Fitting an antibody to an alkyl sulfatase dimerisation domain

How does an antibody grip a helical surface on which greasy and charged side chains lie side by side? Burying a leucine releases ordered water, but burying a charge is costly unless a partner awaits it. Our target, a bacterial alkyl sulfatase dimerisation domain-containing protein, poses both problems at once.

The target sequence: MATELANLSGGAENLMIRALELIESGDIRMACHLADFAGWAAPEDPQIHANRATIYERRRKSELSLMSKGIFKGAARESQAIADKK

The starting antibody Fv: VH: EVQLQQSGPGLVKPSQTLSLTCAISGDSITSRISEWNWIRQSPSRGLEWLGRTLYVGFLVNDYAVSVKSRITINPDTSKNQFSLQLNSVTPEDTAVYYCAREKLTYSSGLLTYIFDVWGQGTMVTVSS VL: QAVVTQPASVSGSPGQSITISCTGTSSDVRIMLKISWYQQHPGKAPKLIIYEVSKRPSGISYRFSGSKSGNTASLTISGLQAEDEANYYCSSTLNTVSFGGGTKVTVL

Modelled complex:
């Protein structure tokens, strides 16, 4: 699923470009969806996961619920751990 | 062109409140890809991040632990500016204070936050 | 205290290359993914010259380059010129925003 969606979108990098445009326009929820698809299509790519971590940290700042903030912080930490490979 | 213009007094007595203002032109304090920061610099501590304000559909603030009990950053959307208040200052708060834009950018495969625009700096001396 | 450390000073002659190190204070090498470098001349605000370890913003001379190895990021200035005499700061935004102590570059 994620790999096919990334291919239709012209690659995981195109999903990241679109995610930034969505953040700028205020649609952080859709930006996180695109980051998820990019991360699943490129599960070991450190740059894609560094980007996903950045997007989820941004999402965390926009949430008022303690449960939602914890979920998005967890997603950001998960991708950052992948991005941190030596 | 984005510019940050600082204002505020350069001399503050110990135990008083340091107060500075940063006016933004060429960008908006409600930009969702910009975060608005205060950073100070002294010979003994170098560059030290103090905190930021940002818009995520509503305004939020984030403060450095070291000053969290004394700091307030006040965004003013109608004037397109943000201020710094630092309470109960001591001579250790003597520094050059900068406001800075931290912008989310995409380049060469990476989304990253960079401090790309800085105010001119305000030397604040805390002395009795 | 500091998340990263830098040497206090580095010097070189015009035309030479110099390198400034930025070393993490812990064994967590993840801070090296998001290292930026700032140049500051006396009386001026810092200016971004390198971000994400090795990338140059538009308008920054190709004489400035960045790299990393393990727990150390490096800024290299090739073809050293008098105008390069300034303070240089590395910064990490991985966990929180932090800056190194700065390195004064002297052109001999």

Binder residues carry HC for heavy chain or LC for light chain, and unprefixed residues belong to the target. Numbering runs sequentially along each chain. Every structure and binding outcome here is a prediction from a modelled interface, with nothing measured.

The site includes nonpolar M16, I17, L20 and I23, polar Q47, N51 and T54, basic R58 and K61, and a helical stretch from R77 to D84. Each mutant is built on and compared with the parent sequence, the best design so far.

1. True or false: HC F58Q, HC Y113W and LC L33Y would boost predicted affinity. False; it stays level. The HC F58 ring lies against S62 and L64, whereas glutamine finds no lasting partner. HC W113 trades T54 for R58, and LC Y33 trades A83 for P46. HC E35 gains a salt bridge to R58, while HC Y106 loses its hydrogen bond to E13. Gains and losses may cancel, and the parent sequence stands.

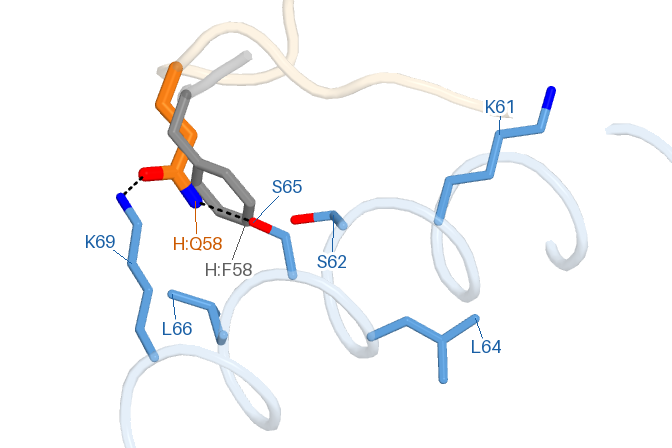
HC F58Q beside K61, S62 and L64, with the old side chain gray, the new one orange and target residues blue. Dashes in these pictures mark polar contacts in a single prediction; some don't hold up in repeat predictions, and the text doesn't count them.

2. Following HC I33R, HC V60L and LC L94K, how does the mutant compare with the parent sequence? It is predicted to bind comparably. HC R33 keeps the contact with E24 and adds L20, plausibly through the nonpolar stem of arginine. HC L60 only grazes K61, as valine does, and LC K94 gives up Q80. The hydrogen bond to E13 again disappears, and we keep none of these edits.

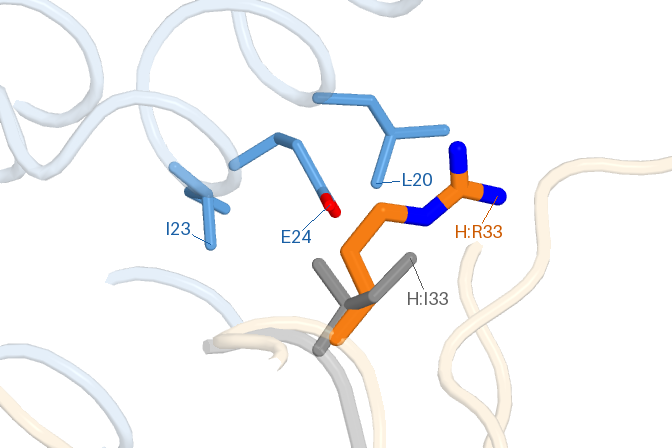
HC I33R beside L20, I23 and E24.

3. Will HC Y113N and LC L94I let the binder engage the target more strongly? No, about as strongly, the model predicts. The edited positions let go of T54 and Q80, respectively. Once more HC E35 picks up R58 and HC Y106 releases E13. The lost contacts seem modest or replaceable, and the parent sequence remains.

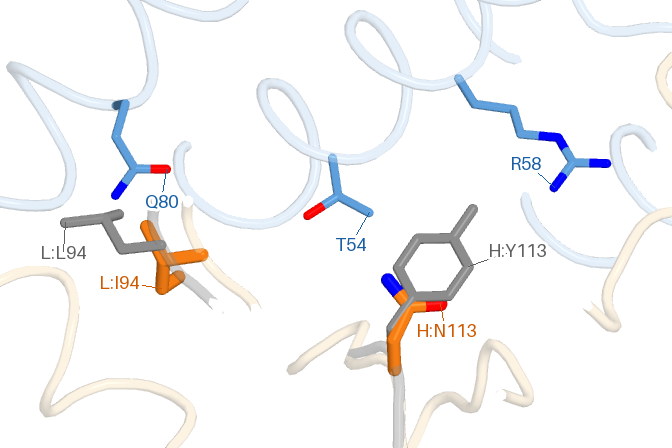
HC Y113N and LC L94I with T54, R58 and Q80.

4. True or false: HC L104F and HC L110I would raise the computed affinity. False; it falls sharply, and the mutant has no reliable pose. In the parent sequence, HC L104 rests on L20 and I23, and HC L110 on Q47. Both edits preserve nonpolar character, so shape is the likely trouble, though we cannot say whether the larger ring or the shifted branch is responsible.

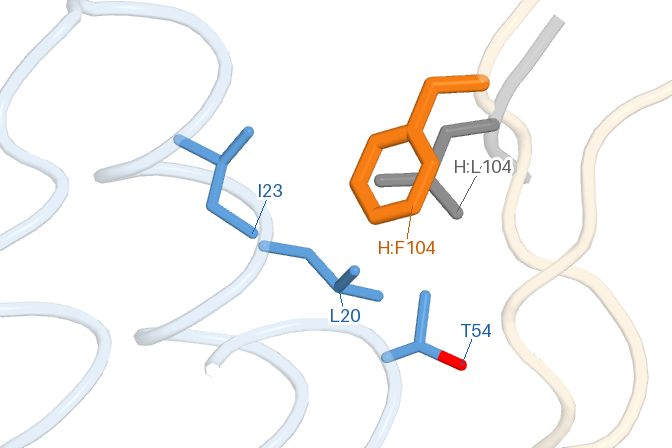
HC L104F beside L20, I23 and T54.

5. After HC Y55F and HC L111Q, how does modelled binding compare? It is far worse, with no trustworthy placement of the antibody. HC Y55 bonds to R58 through a backbone hydrogen bond, which phenylalanine could in principle retain. HC L111 nestles among L20, N51, T54 and I55. Putting a polar amide into that partly greasy niche is the likelier culprit, but the edits are not tested separately.

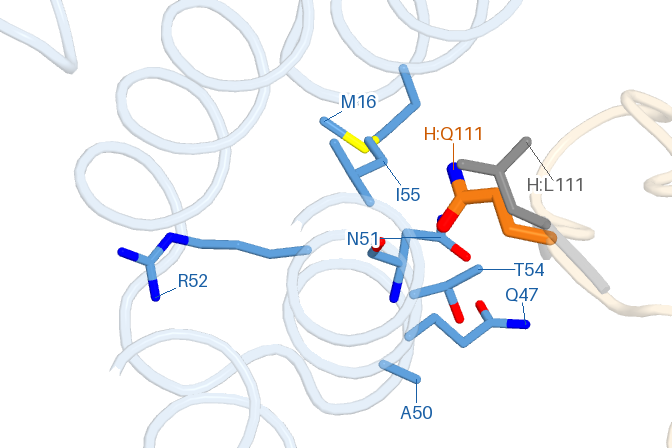
HC L111Q near N51, T54 and I55, with the mutant overlaid on the parent's pose.

6. Will HC L104N, HC Y106F and LC L33M strengthen the predicted grip? No, they weaken it greatly, leaving no dependable pose. Phenylalanine cannot hydrogen-bond to E13, but earlier mutants lose that bond without evident cost. Methionine keeps the side chain that faces A83 nonpolar. Suspicion therefore falls on HC N104, a short polar residue where leucine covers L20 and I23.

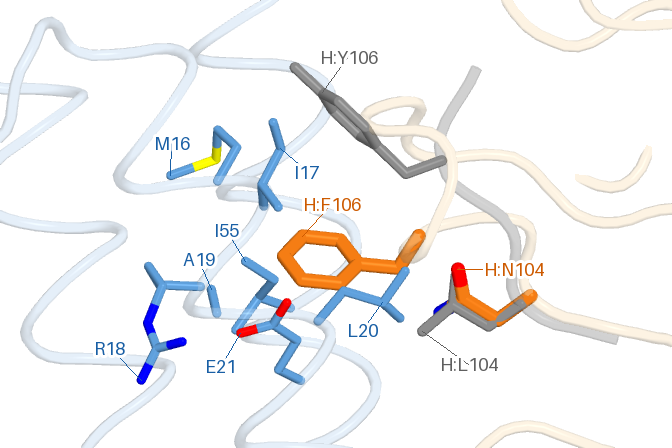
HC Y106F and HC L104N near M16, I17 and L20, with the mutant overlaid on the parent's pose.

7. True or false: HC I33V, HC E35S and HC Y106R would improve predicted affinity. False; it goes down. HC V33 still meets E24, but HC S35 forfeits the salt bridge to K61, which pairs with HC D62 instead. HC R106 touches only I17, where tyrosine also reaches E13 and M16. Poorer nonpolar coverage and the rearranged charge pairing could both contribute.

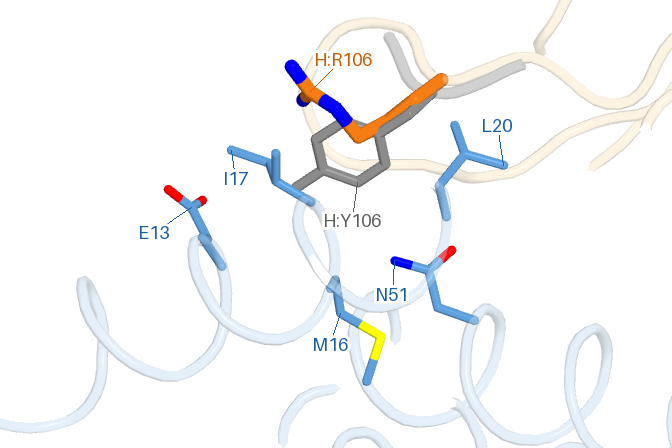
HC Y106R beside E13, M16 and I17.

8. With HC V56R and LC L33Y, how does the mutant fare against the parent sequence? It is expected to bind worse. HC R56 still lies against R58 and S62, but now sets one positive charge beside another. LC Y33 moves from A83 to D84. HC Y113 gains a hydrogen bond to R58, while those from HC Y55 to R58 and LC K34 to T54 vanish. Since LC L33Y also appears in the level first mutant, repulsion is the more plausible cause.

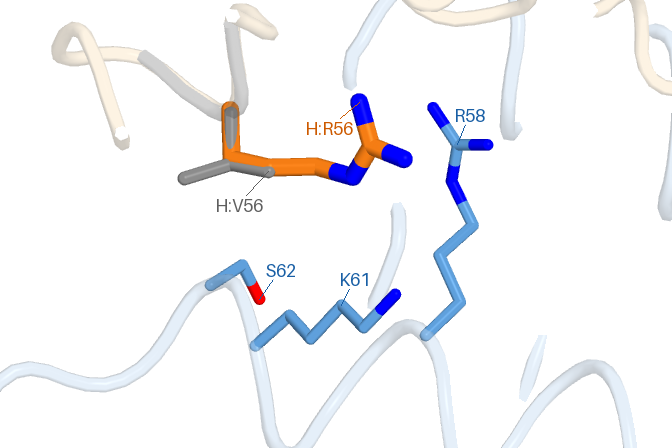
HC V56R beside R58, K61 and S62.

9. Will HC I33L and HC Y106L let the binder hold on more strongly? Yes, more strongly, by prediction. Where isoleucine touches only E24, HC L33 also reaches L20 and I23. HC L106 gives up E13 but keeps M16 and I17. HC R32 adds contact with S25, and HC G109 a backbone hydrogen bond to Q47. Together the leucines appear to cover this greasy helix face better, and both enter the new parent sequence.

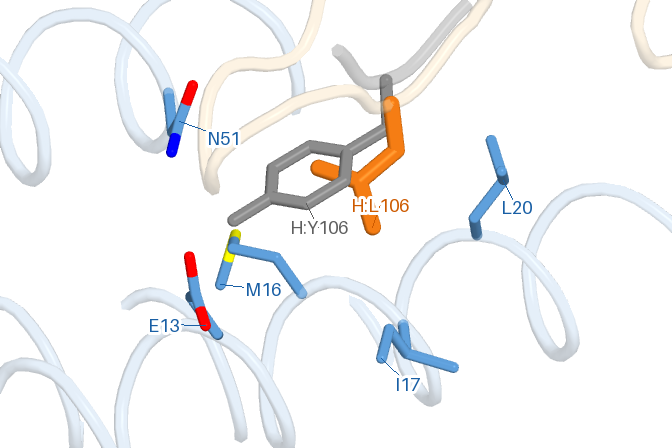
HC Y106L beside E13, M16, I17 and L20.

10. True or false: HC E35Y, HC L106G and HC G109S would lift the modelled affinity. False; it drops steeply, and no convincing pose emerges. Tyrosine removes the charge that pairs with K61, and glycine removes the side chain covering M16 and I17. Serine alters a loop position whose backbone bonds to Q47 and N51. With three contact points disturbed, we cannot single one out.

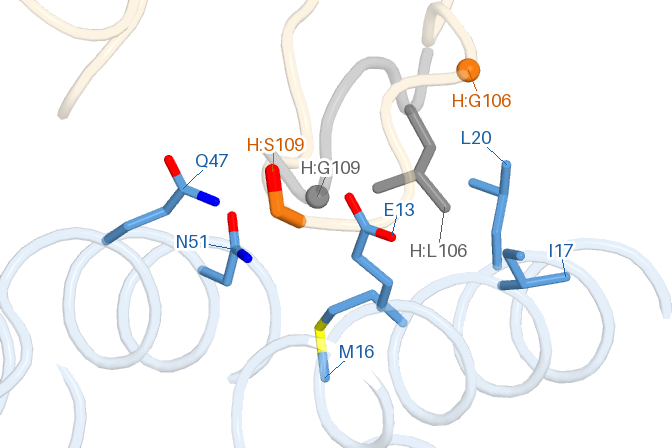
HC G109S and HC L106G near M16, I17, Q47 and N51, with the mutant overlaid on the parent's pose.

11. Following HC G109L, LC S27N and LC D28L, where does predicted binding stand? It is comparable, so the parent sequence stays. HC L109 keeps the backbone bond to N51, loses the one to Q47 and touches E13, so glycine seems dispensable here. LC N27 loses a glancing contact with D84, while LC L28 replaces like-charge proximity to D84 with packing. LC N95 gains a hydrogen bond to Q80, but HC E35 loses its bridge to K61, perhaps offsetting the gains.

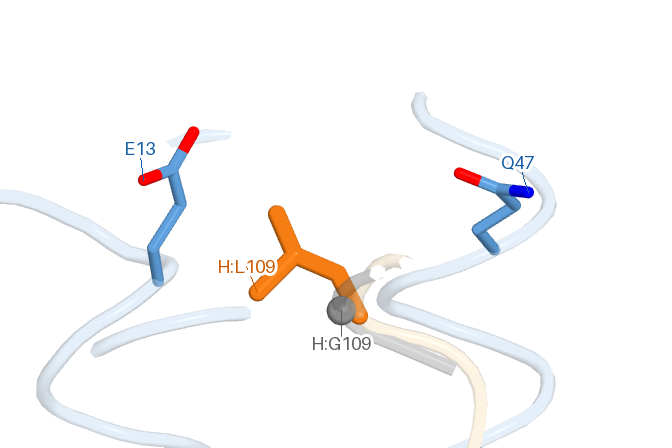
HC G109L beside E13 and Q47.

12. Will HC L33N, HC E35W and LC K34N tighten the computed binding? No, it becomes much weaker, and the pose is uncertain. Asparagine replaces the leucine spanning L20, I23 and E24, and bulky tryptophan replaces the acid facing K61. LC N34 may be too short to reach T54 as lysine does. Any of these could contribute.

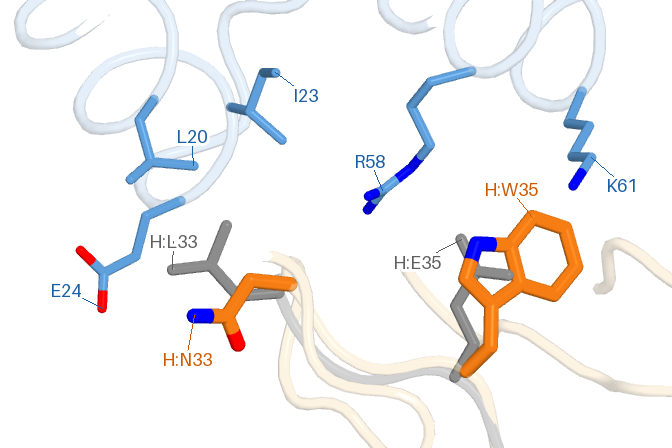
HC L33N and HC E35W near L20, I23, E24, R58 and K61, with the mutant overlaid on the parent's pose.

13. True or false: HC V56D, HC V60I and LC K34Q would boost predicted affinity. True, it goes up. Where valine simply packs, HC D56 forms a salt bridge with R58 and a hydrogen bond with S62. HC I60 turns a passing touch on K61 into packing on K61 and S62, and LC Q34 preserves the hydrogen bond to T54. HC E35 also bridges to R58. Recall the arginine at HC 56 in mutant 8: the contrast suggests that complementary charge matters, though neither edit is tested alone. All three edits pass into the parent sequence.

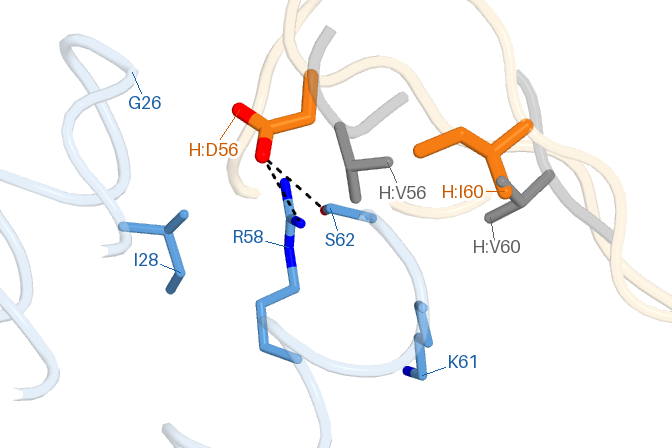
HC V56D and HC V60I beside R58, K61 and S62.

14. Given LC R30Y and LC T93N, how does the mutant compare? Its predicted binding is much the same. LC R30, paired with D84 at the start, has no stable partner in the current parent sequence. Tyrosine there hydrogen-bonds to R77 and lies against R77 and Q80, while LC 93 makes no lasting contact either way. Some packing on K61 and E57 appears, but HC E35 and HC L54 lose their holds on R58. The exchange seems even, and neither edit is kept.

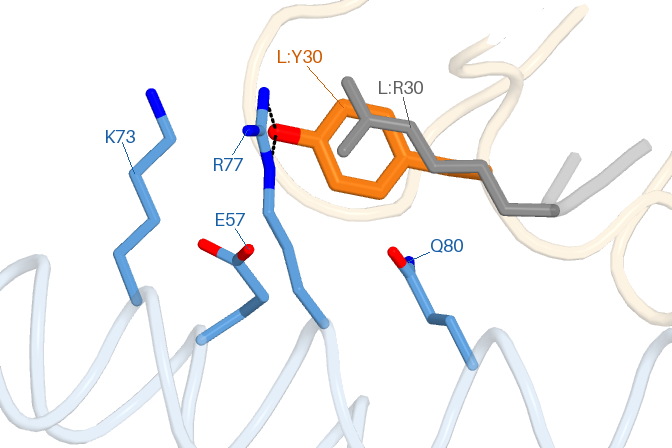
LC R30Y near R77 and Q80, with the parent binder overlaid on the mutant's pose.

15. Will LC R30Y and LC L94V let the binder engage more strongly? Yes, the model expects a stronger hold. Here LC Y30 lies along Q80, A83 and D84, with a hydrogen bond to Q80 and a backbone bond to D84. LC V94 gives up leucine's contact with A53 and just brushes Q80. LC V29 gains a backbone bond to D84 and LC N95 bonds to R77 and Q80, although HC L104 leaves I23. The smaller valine may let the light chain settle so that tyrosine fits differently than in mutant 14. We carry both edits forward.

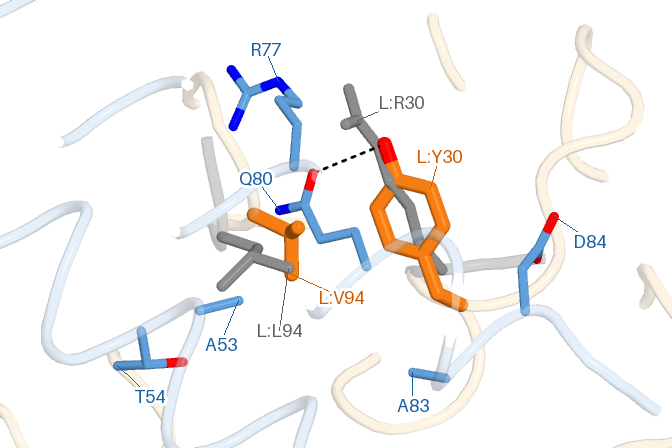
LC R30Y and LC L94V with A53, R77, Q80, A83 and D84.

16. True or false: HC L33Y, LC S27N and LC V29L would increase the computed affinity. False; it falls a long way. The light-chain positions keep their contacts with D84. HC Y33 retains L20 and E24 but loses I23, which HC L104 regains. The bonds from HC R32 to R58 and LC N95 to R77 disappear, as does HC L106's contact with M16. The ring may nudge the binder out of register, though the contacts do not fully explain so large a fall.

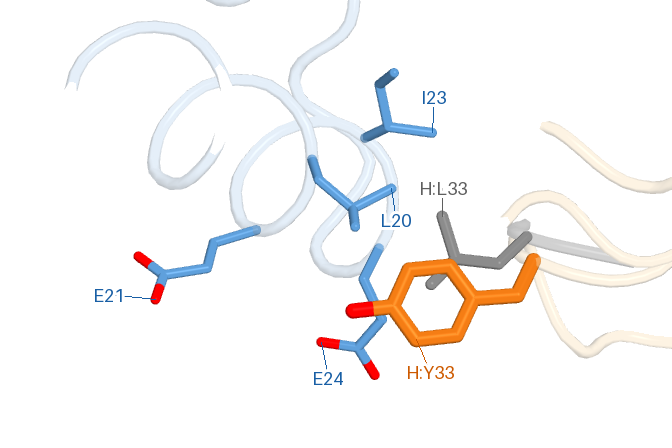
HC L33Y beside L20, I23 and E24.

17. Following HC E35R and HC L110V, how does predicted binding compare with the parent sequence? It is far worse. HC V110 still touches Q47, but HC R35 loses both salt bridges, to R58 and K61, and finds no replacement. HC D62 picks up K61, while HC L54 leaves it and LC V29 loses its bond to D84. Reversing the charge beside two basic residues is the natural explanation, although both mutants that alter HC L110 fare badly, so valine may share the blame.

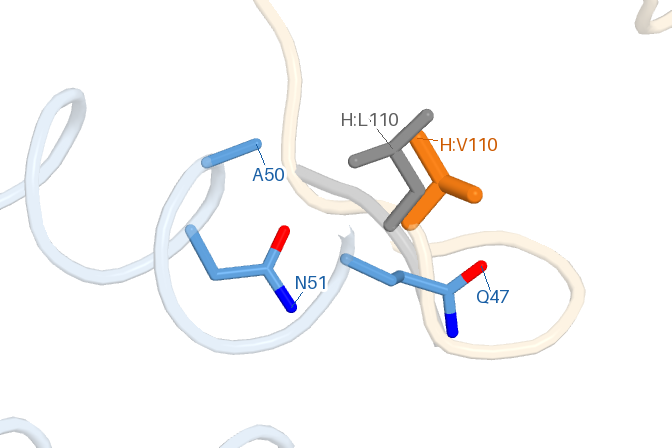
HC L110V beside Q47, A50 and N51.

The best design overall is mutant 15, carrying HC I33L, HC V56D, HC V60I, HC Y106L, LC R30Y, LC K34Q and LC L94V. It has a confidently modelled interface and is predicted to bind far better than the starting antibody.

Its sequence: VH: EVQLQQSGPGLVKPSQTLSLTCAISGDSITSRLSEWNWIRQSPSRGLEWLGRTLYDGFLINDYAVSVKSRITINPDTSKNQFSLQLNSVTPEDTAVYYCAREKLTLSSGLLTYIFDVWGQGTMVTVSS VL: QAVVTQPASVSGSPGQSITISCTGTSSDVYIMLQISWYQQHPGKAPKLIIYEVSKRPSGISYRFSGSKSGNTASLTISGLQAEDEANYYCSSTVNTVSFGGGTKVTVL

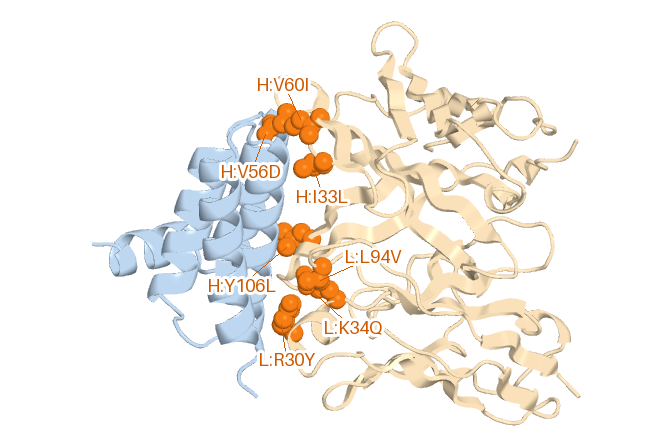
The final complex, with the target pale blue, the binder pale orange and side chains that differ from the start as orange spheres.

So what does this target want? Remembering that every edit comes with companions, we can say that the predictions favor leucines at HC 33, HC 104 and HC 106 over the face formed by M16, I17, L20 and I23, and another at HC 111 against N51 and I55. They favor acids at HC 35 and HC 56 opposite R58 and K61, with isoleucine at HC 60 alongside. HC L110 and the neighboring backbone hold Q47 and N51. On the light chain, they favor LC Q34 bonding to T54, and LC Y30 together with LC V94, with LC N95 bonding to R77 and Q80.

The predictions count against positive charge at HC 35 or HC 56, and against short polar side chains or aromatic rings in place of HC L33 and HC L104. They also argue for leaving HC L110 and HC L111 alone. HC 58 and HC 113 look more forgiving, and a hydrogen bond to E13 appears unnecessary.